A protein surface made largely of loops poses an awkward chemical problem: nonpolar side chains lie among hydroxyl groups, exposed backbone and a charged arginine, and a binder must displace water without stranding the polar groups. Here that surface belongs to a Hikeshi-like domain-containing protein from Sordariales fungi, and the binder is a nanobody. All structures and binding effects below are model predictions, not laboratory measurements.

Target sequence, possibly a single domain: MVMYGYLLVYHERRSVPAHWAFFVTDEENGQSGRVYHAVGSPFTGYQVEVKPSYSLANTRRRYSIIFLGQIADSWRDQLSGYANNVAAPGISPSPLDPFAGQNCQNWLEAFIQKLVSEGILDSSALDTLSEAPKV

Starting nanobody: QVQLVETGGGLVQPGGSLKLSCAASGSTLSNKIVGWYRQAPGKQRELVATMISEDRIYSEDSVKGRFTISRDNAKNTVYLQMNSLKPEDTAVYYCNAISPSDPYNFYWGQGTQVTVSS

Here is the predicted structure of the unmutated complex.
């Protein structure tokens, strides 16, 4: 009846912003699910990517996982549509400073804001996102 | 690793043209994102133009229509054709190569001076 939404935070090094992704599972604390994120860099710009099948067991990257809220199962087939309608950032005008301009974290904030405004996620998800690690 | 050498700078009058070259050694440029940056005295280095791929080229607004980035993979060289030069274009110009998989591990040349003055 419900899916579980998480923020995945992939930590790089302190001189580079963490990569943020939205991870949706069918089971609480599930190890597999769907991923929604903007991929790219300030040098290339970003594109929305939806991974329909992703397993946490397949990454050797350092990551944190943070619960954002429950999603009614009836929204399952609509999430990709919402993600693809949130514009991903373009090439940065100041790409040498990875903390200047817009990046994958800004895209994820906009995506979660959209889900909250549609009643898909509770507004507490935005508070959680505001406190999430940025590096 | 990759070494980059810029040439082609010099003194030119307003409205003139220059073509900058950046020759690479130690690795091929064909699989890299290449770009040109410039730095005037006392200012931060700023992006001028970048070639993410042959079909994806970006130029900063103040140089659009005047500057053209291009690449010759056979010569392992990237170019910046600079037309309609203005005094505001006076700077040291640097070329840059970036691996797409690690974009903050930069390769820079030593730079070439461009001076636009009457």
């Amino acid at each position: 009846m419900v899916m579980y939404g998480y923020l995945l935070v992939y930590h790089e090094r302190r001189s580079v912003p963490a990569h943020w992704a939205f991870f949706v599972t069918d089971e609480e604390n599930g190890q597999s699910g769907r991923v929604y994120h903007a991929v790219g860099s300030p040098f290339t710009g970003y594109q929305v990517e939806v991974k329909p099948s992703y397993s946490l067991a397949n990454t050797r990257r350092r990551y944190s996982i943070i619960f954002l809220g429950q999603i009614a199962d009836s929204w399952r087939d609509q999430l990709s549509g919402y993600a693809n309608n949130v514009a991903a950032p373009g090439i940065s005008p100041s790409p040498l400073d990875p903390f200047a301009g817009q990046n994958c974290q800004n895209w994820l904030e906009a995506f979660i804001q959209k889900l909250v405004s549609e009643g898909i996620l509770d507004s507490s998800a935005l508070d959680t996102l505001s406190e999430a690690p940025k590096v | 690793q990759v070494q980059l050498v810029e040439t082609g700078g010099g003194l030119v009058q307003p409205g003139g043209s220059l073509k900058l070259s950046c020759a690479a050694s130690g690795s091929t440029l064909s699989n890299k994102i290449v770009g040109w940056y410039r730095q005037a005295p006392g200012k931060q280095r700023e992006l001028v133009a970048t070639m993410i791929s042959e079909d994806r080229i970006y130029s900063e607004d103040s140089v659009k229509g005047r500057f053209t980035i291009s690449r010759d993979n056979a010569k392992n060289t990237v170019y910046l054709q600079m037309n309609s030069l203005k005094p505001e274009d006076t700077a040291v110009y640097y070329c840059n190569a970036i691996s797409p998989s690690d974009p903050y591990n930069f390769y820079w040349g030593q730079g070439t001076q461009v001076t636009v003055s009457s």

Numbering runs sequentially along each chain, not by an antibody scheme. Each step mutates the nanobody and compares it with the baseline, the best design so far.

Step 1. In CDR3, Tyr104 rests against the target's Pro42, Phe43 and Pro98. What does Y104V do?

Result: Predicted affinity falls, and the model cannot place the nanobody reliably. Valine is probably too short to span the surface that the ring covers.

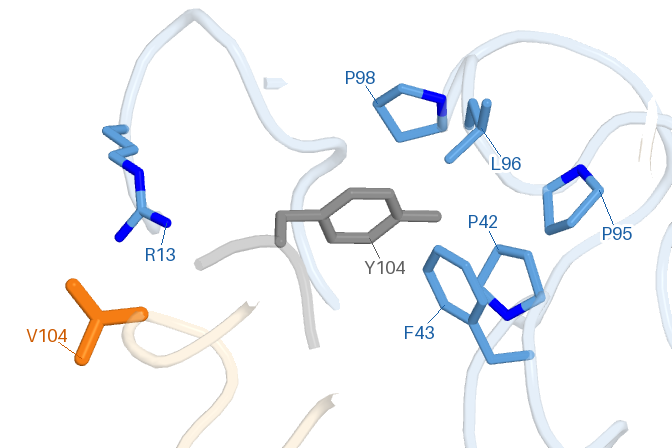
Y104V overlaid on the baseline pose near target Pro42, Phe43 and Pro98, with the old side chain gray, the new one orange and target residues blue. In every panel, a dashed line is a polar contact in that particular model; the text goes by what most predictions agree on, which may be fewer bonds.

Step 2. How does Y104W fare, putting a larger ring where tyrosine meets those same target residues?

Result: It underperforms in silico, and its binding position is uncertain. Aromatic character alone seems insufficient; tyrosine's shape or hydroxyl may matter.

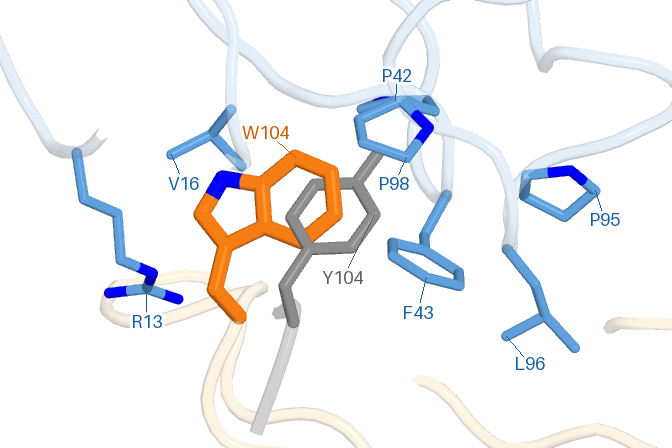
Y104W with target Pro42, Phe43 and Pro98.

Step 3. Tyr58 in CDR2 touches the target's Ile91. What happens when Y58F removes its hydroxyl?

Result: Predicted affinity is about level, so the baseline stays. Phenylalanine still touches Ile91, suggesting that the ring supplies the contact.

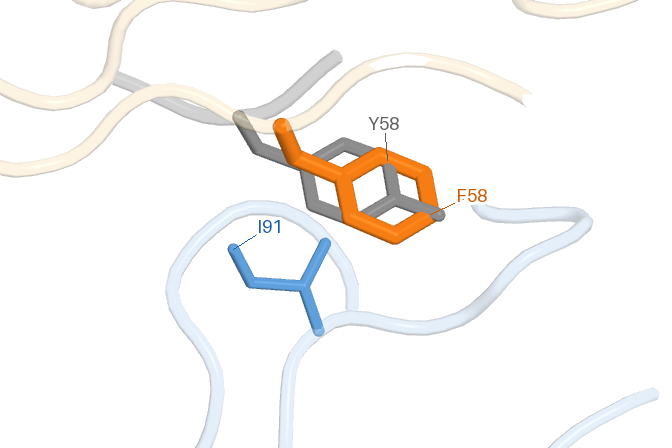
Y58F with target Ile91.

Step 4. Phe106 in CDR3 contacts the target's Phe43 and Leu96. What comes of F106I, which trades its ring for a branched chain?

Result: Predicted affinity rises, and F106I enters the baseline. Isoleucine keeps Phe43 but gives up Leu96. The contacts alone do not explain the gain, though a smaller nonpolar group may let the loop settle more comfortably.

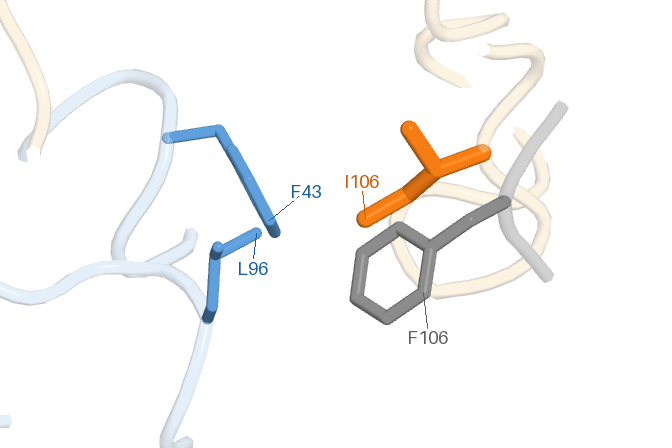
F106I with target Phe43 and Leu96.

Step 5. Tyr104 now touches the target's Val16 as well as Pro42, Phe43 and Pro98. What is the effect of a positive charge, Y104R?

Result: The variant underperforms in silico. Arginine loses the ring's contacts and lies near the target's Arg13, where repulsion probably adds to the cost.

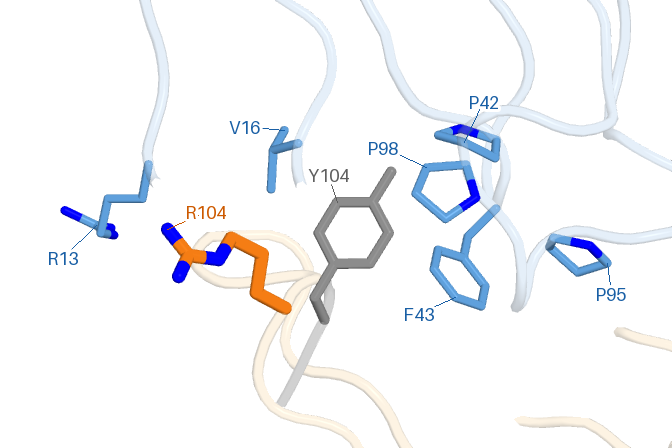
Y104R with target Arg13, Val16, Pro42, Phe43 and Pro98.

Step 6. How does Y104L compare, offering that same nonpolar patch a leucine instead of tyrosine?

Result: Predicted affinity falls sharply, and no dependable arrangement emerges. Hydrophobicity apparently cannot replace the fit of tyrosine's flat ring.

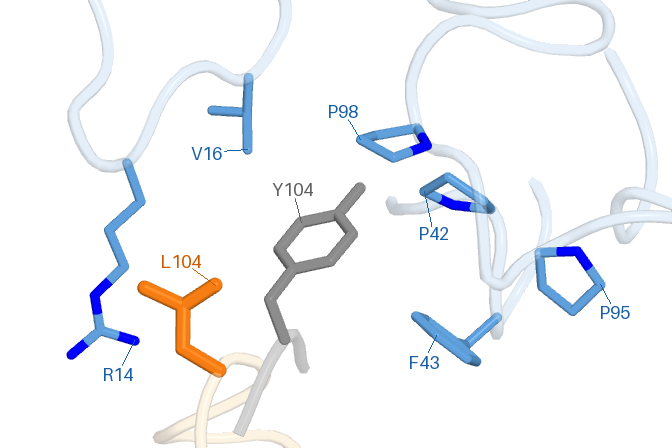
Y104L overlaid on the baseline pose near target Val16, Pro42, Phe43 and Pro98.

Step 7. Asp102 in CDR3 forms a salt bridge with the target's Arg13 in the starting design, but has no consistent partner in the baseline. What if D102E lengthens it?

Result: Predicted affinity falls, with the docking left in doubt. The contacts offer no explanation; aspartate may help shape the loop.

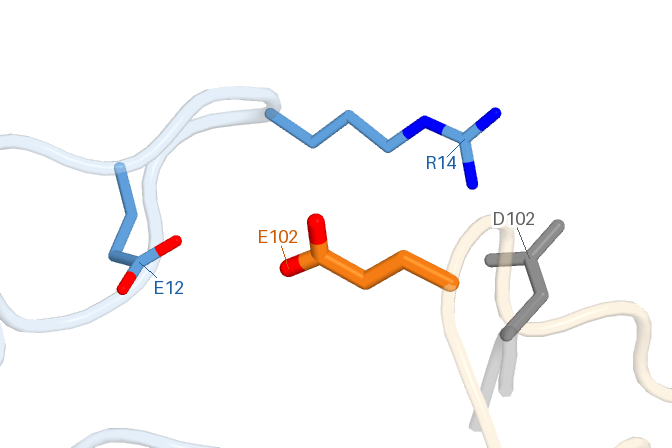
D102E overlaid on the baseline pose, with target Glu12 and Arg14.

Step 8. Tyr58 still lies against the target's Ile91. What does Y58F do now that the nanobody carries Ile106?

Result: The two designs perform about equally in silico, and tyrosine stays. The Ile91 contact persists, so the hydroxyl again looks dispensable.

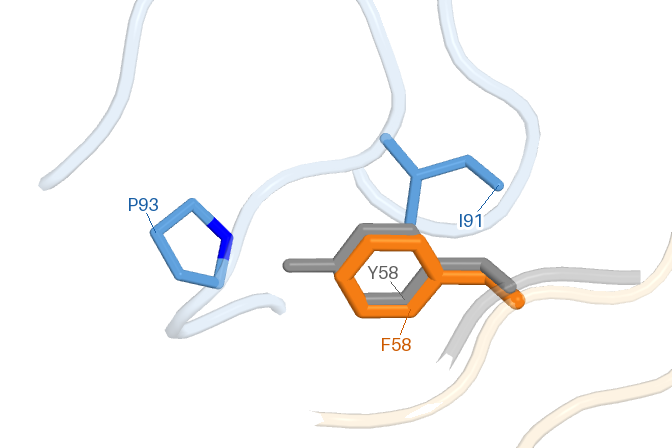
Y58F with target Ile91 and Pro93.

Step 9. What follows from Y104D, which puts a negative charge where tyrosine meets the target's Val16, Pro42, Phe43 and Pro98?

Result: It underperforms badly in silico, without a trustworthy binding geometry. A short carboxylate is likely a poor cover for nonpolar surface, even with the target's Arg13 in the vicinity.

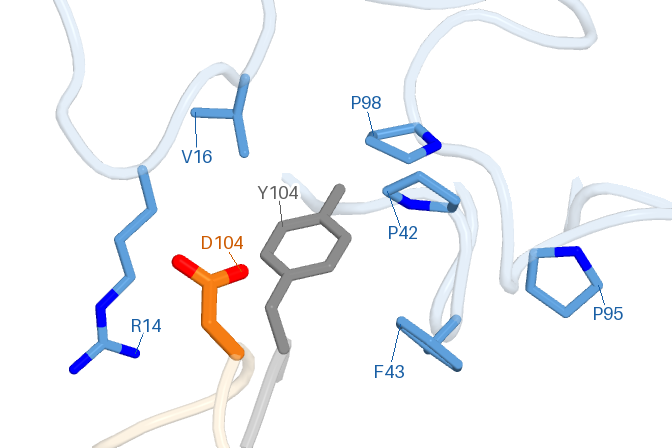
Y104D overlaid on the baseline pose near target Val16, Pro42, Phe43 and Pro98.

Step 10. Ile106 leans on the target's Phe43. How does the polar mutation I106Q fare?

Result: Predicted affinity falls, and the model is unsure where the nanobody sits. Glutamine's amide probably sheds water with no hydrogen bond to compensate.

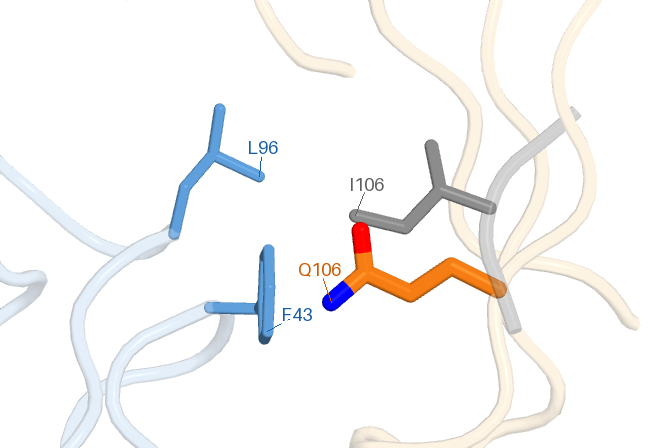
I106Q with target Phe43 and Leu96.

Step 11. Pro103 in CDR3 touches the target's Ser41. What happens when P103V replaces its backbone-locking ring?

Result: The variant outperforms the baseline in silico, and P103V is carried forward. Valine keeps Ser41 and also reaches Phe43, while the nanobody's Tyr104 loses touch with target Pro42. Better coverage of Phe43 plausibly outweighs that loss.

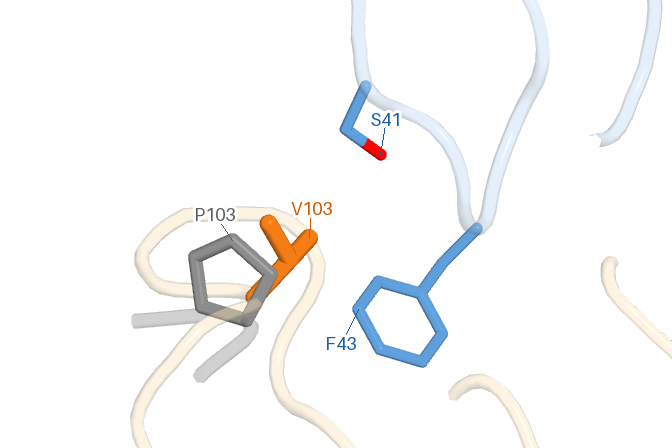
P103V with target Ser41 and Phe43.

Step 12. Ile33 in CDR1 sits against the target's Thr44. What does the long, charged side chain of I33R do?

Result: Predicted affinity falls steeply, and the complex has no convincing arrangement. Arginine may be too bulky here, and its charge costly to bury.

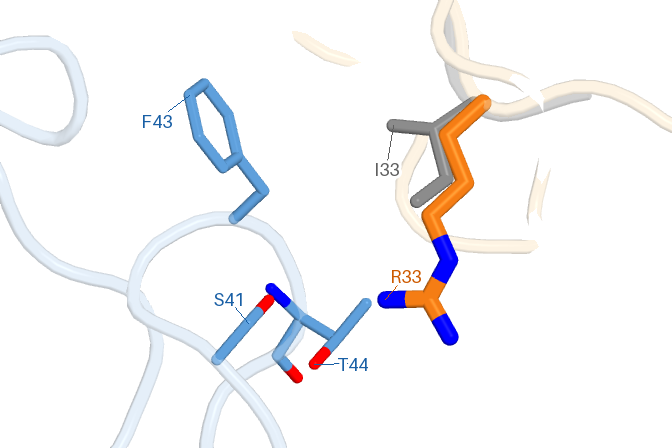
I33R overlaid on the baseline pose near target Ser41, Phe43 and Thr44.

Step 13. Ile52 in CDR2 contacts the target's Thr44 and Ile91. What is the effect of I52P?

Result: Predicted affinity rises, and I52P joins the baseline. Proline keeps both partners, while the nanobody's framework Arg45 loses contact with target Leu96. The contacts do not account for the gain; proline may fit more compactly or steady CDR2.

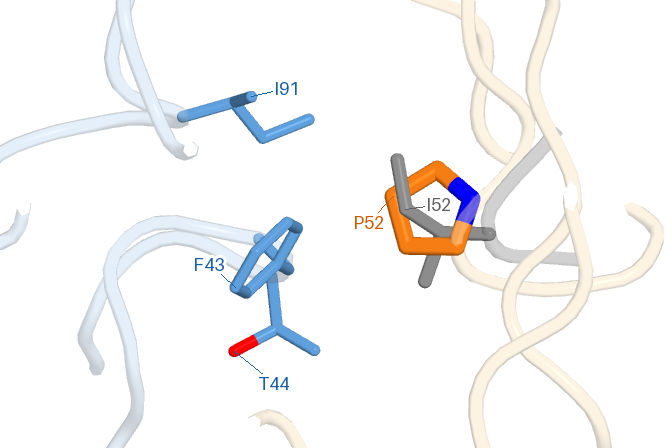
I52P with target Phe43, Thr44 and Ile91.

Step 14. Thr50 in CDR2 also touches the target's Ile91. What comes of lengthening it with T50Q?

Result: It underperforms in silico. The nanobody docks differently, with glutamine hydrogen-bonding to the backbone of target Ile65 and Phe67. Those bonds belong to another binding mode, and the shift suggests that glutamine fits the original one poorly.

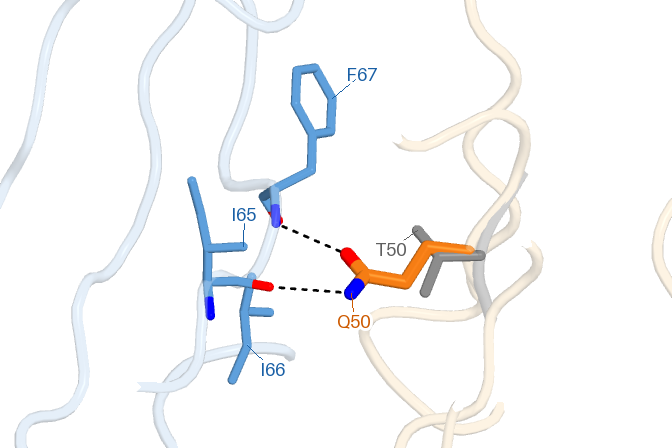
T50Q with the baseline nanobody overlaid on the variant's pose, near target Ile65, Ile66 and Phe67.

Step 15. Pro52 lies against the target's Thr44 and Ile91. How does P52L compare?

Result: Predicted affinity falls. Leucine holds both contacts and the nanobody's Arg45 regains target Leu96, but its Ile33 parts from target Thr44. The larger side chain may nudge CDR1 away.

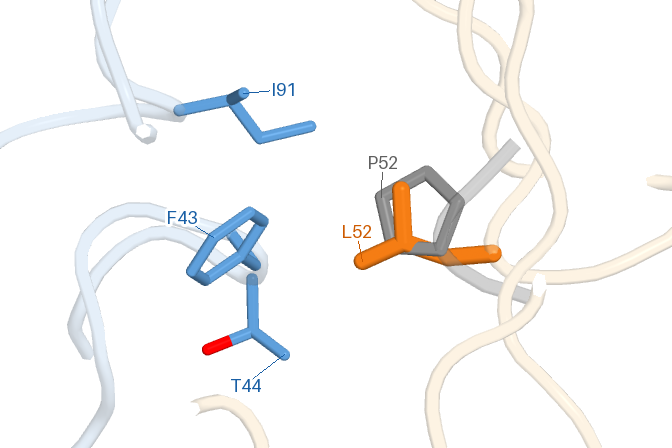
P52L with target Phe43, Thr44 and Ile91.

Step 16. Arg56 in CDR2 hydrogen-bonds to the backbone of the target's Thr44. What happens when R56E reverses its charge?

Result: The variant underperforms by a wide margin in silico, and glutamate finds no lasting partner. Arginine probably donates its bond to a backbone carbonyl, which a carboxylate cannot do.

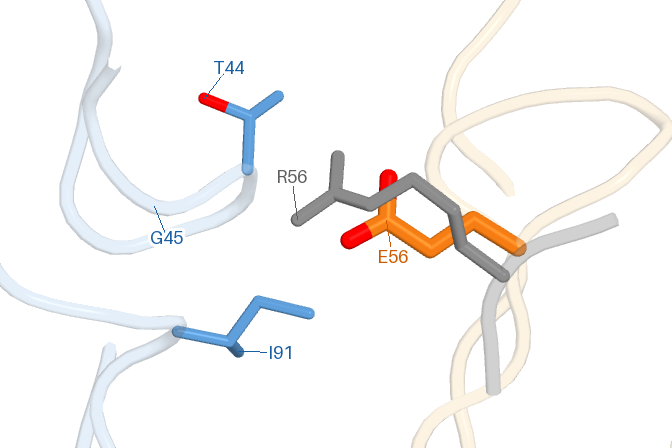
R56E with target Thr44, Gly45 and Ile91.

Step 17. Ile98 in CDR3 contacts the target's Phe43. What does I98W do by placing a large ring there?

Result: Predicted affinity falls a long way, and the nanobody's placement becomes unreliable. With other binder side chains already surrounding Phe43, tryptophan likely has no room.

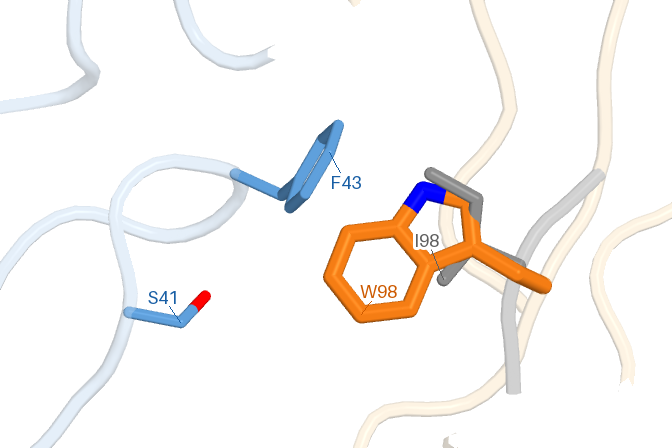
I98W overlaid on the baseline pose near target Ser41 and Phe43.

Step 18. How does P52H fare, bringing a polar ring to where proline meets the target's Thr44 and Ile91?

Result: It underperforms heavily in silico. Histidine keeps Thr44 but loses Ile91, and the nanobody's Ile33 slips off target Thr44. Its bulk and polarity both seem ill suited to this spot.

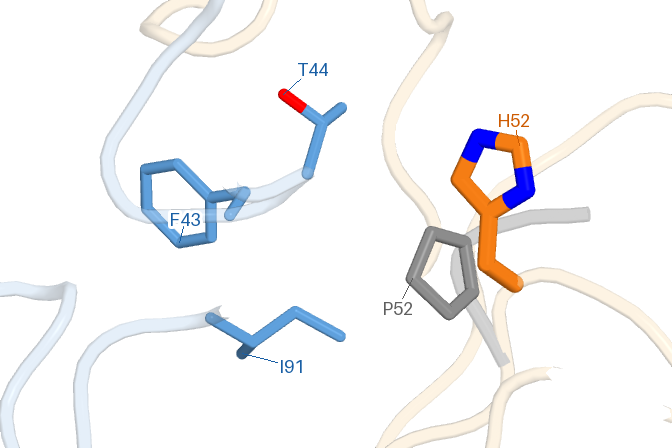
P52H with target Phe43, Thr44 and Ile91.

The best design overall is I52P/P103V/F106I. It far outperforms the starting nanobody in silico, although its predicted interface carries only moderate confidence.

Final sequence: QVQLVETGGGLVQPGGSLKLSCAASGSTLSNKIVGWYRQAPGKQRELVATMPSEDRIYSEDSVKGRFTISRDNAKNTVYLQMNSLKPEDTAVYYCNAISPSDVYNIYWGQGTQVTVSS

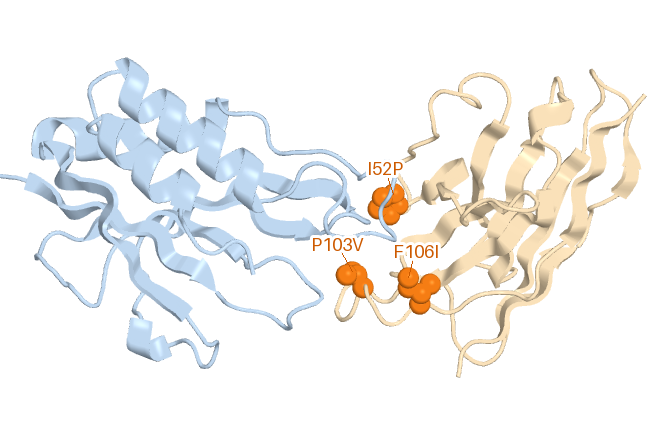
The final complex, with the target pale blue, the nanobody pale orange and the side chains changed by I52P/P103V/F106I as orange spheres.

What does this target want from a binder? The predictions favor a close nonpolar fit around its Phe43, supplied by the nanobody's Ile33, Ile98, Val103, Ile106 and Tyr104. Modest branched side chains suit the first four positions. Position 104, which also reaches target Val16 and Pro98, favors tyrosine over every alternative tried.

Along the target's Thr44 and Ile91, the predictions favor compact binder residues, Thr50 and Pro52, with Arg56 bonding to the Thr44 backbone and either tyrosine or phenylalanine at 58. Binder Asp102 is preferred over glutamate despite lacking a consistent partner. The framework's Tyr37, Leu47 and Trp108 cover target Pro95 and Leu96, though no step tests them.

The changes to avoid, by these predictions, are extra bulk at binder positions 33, 50, 52 and 98, polar or charged groups against the nonpolar patch, positive charge near target Arg13, and an acidic side chain at binder position 56.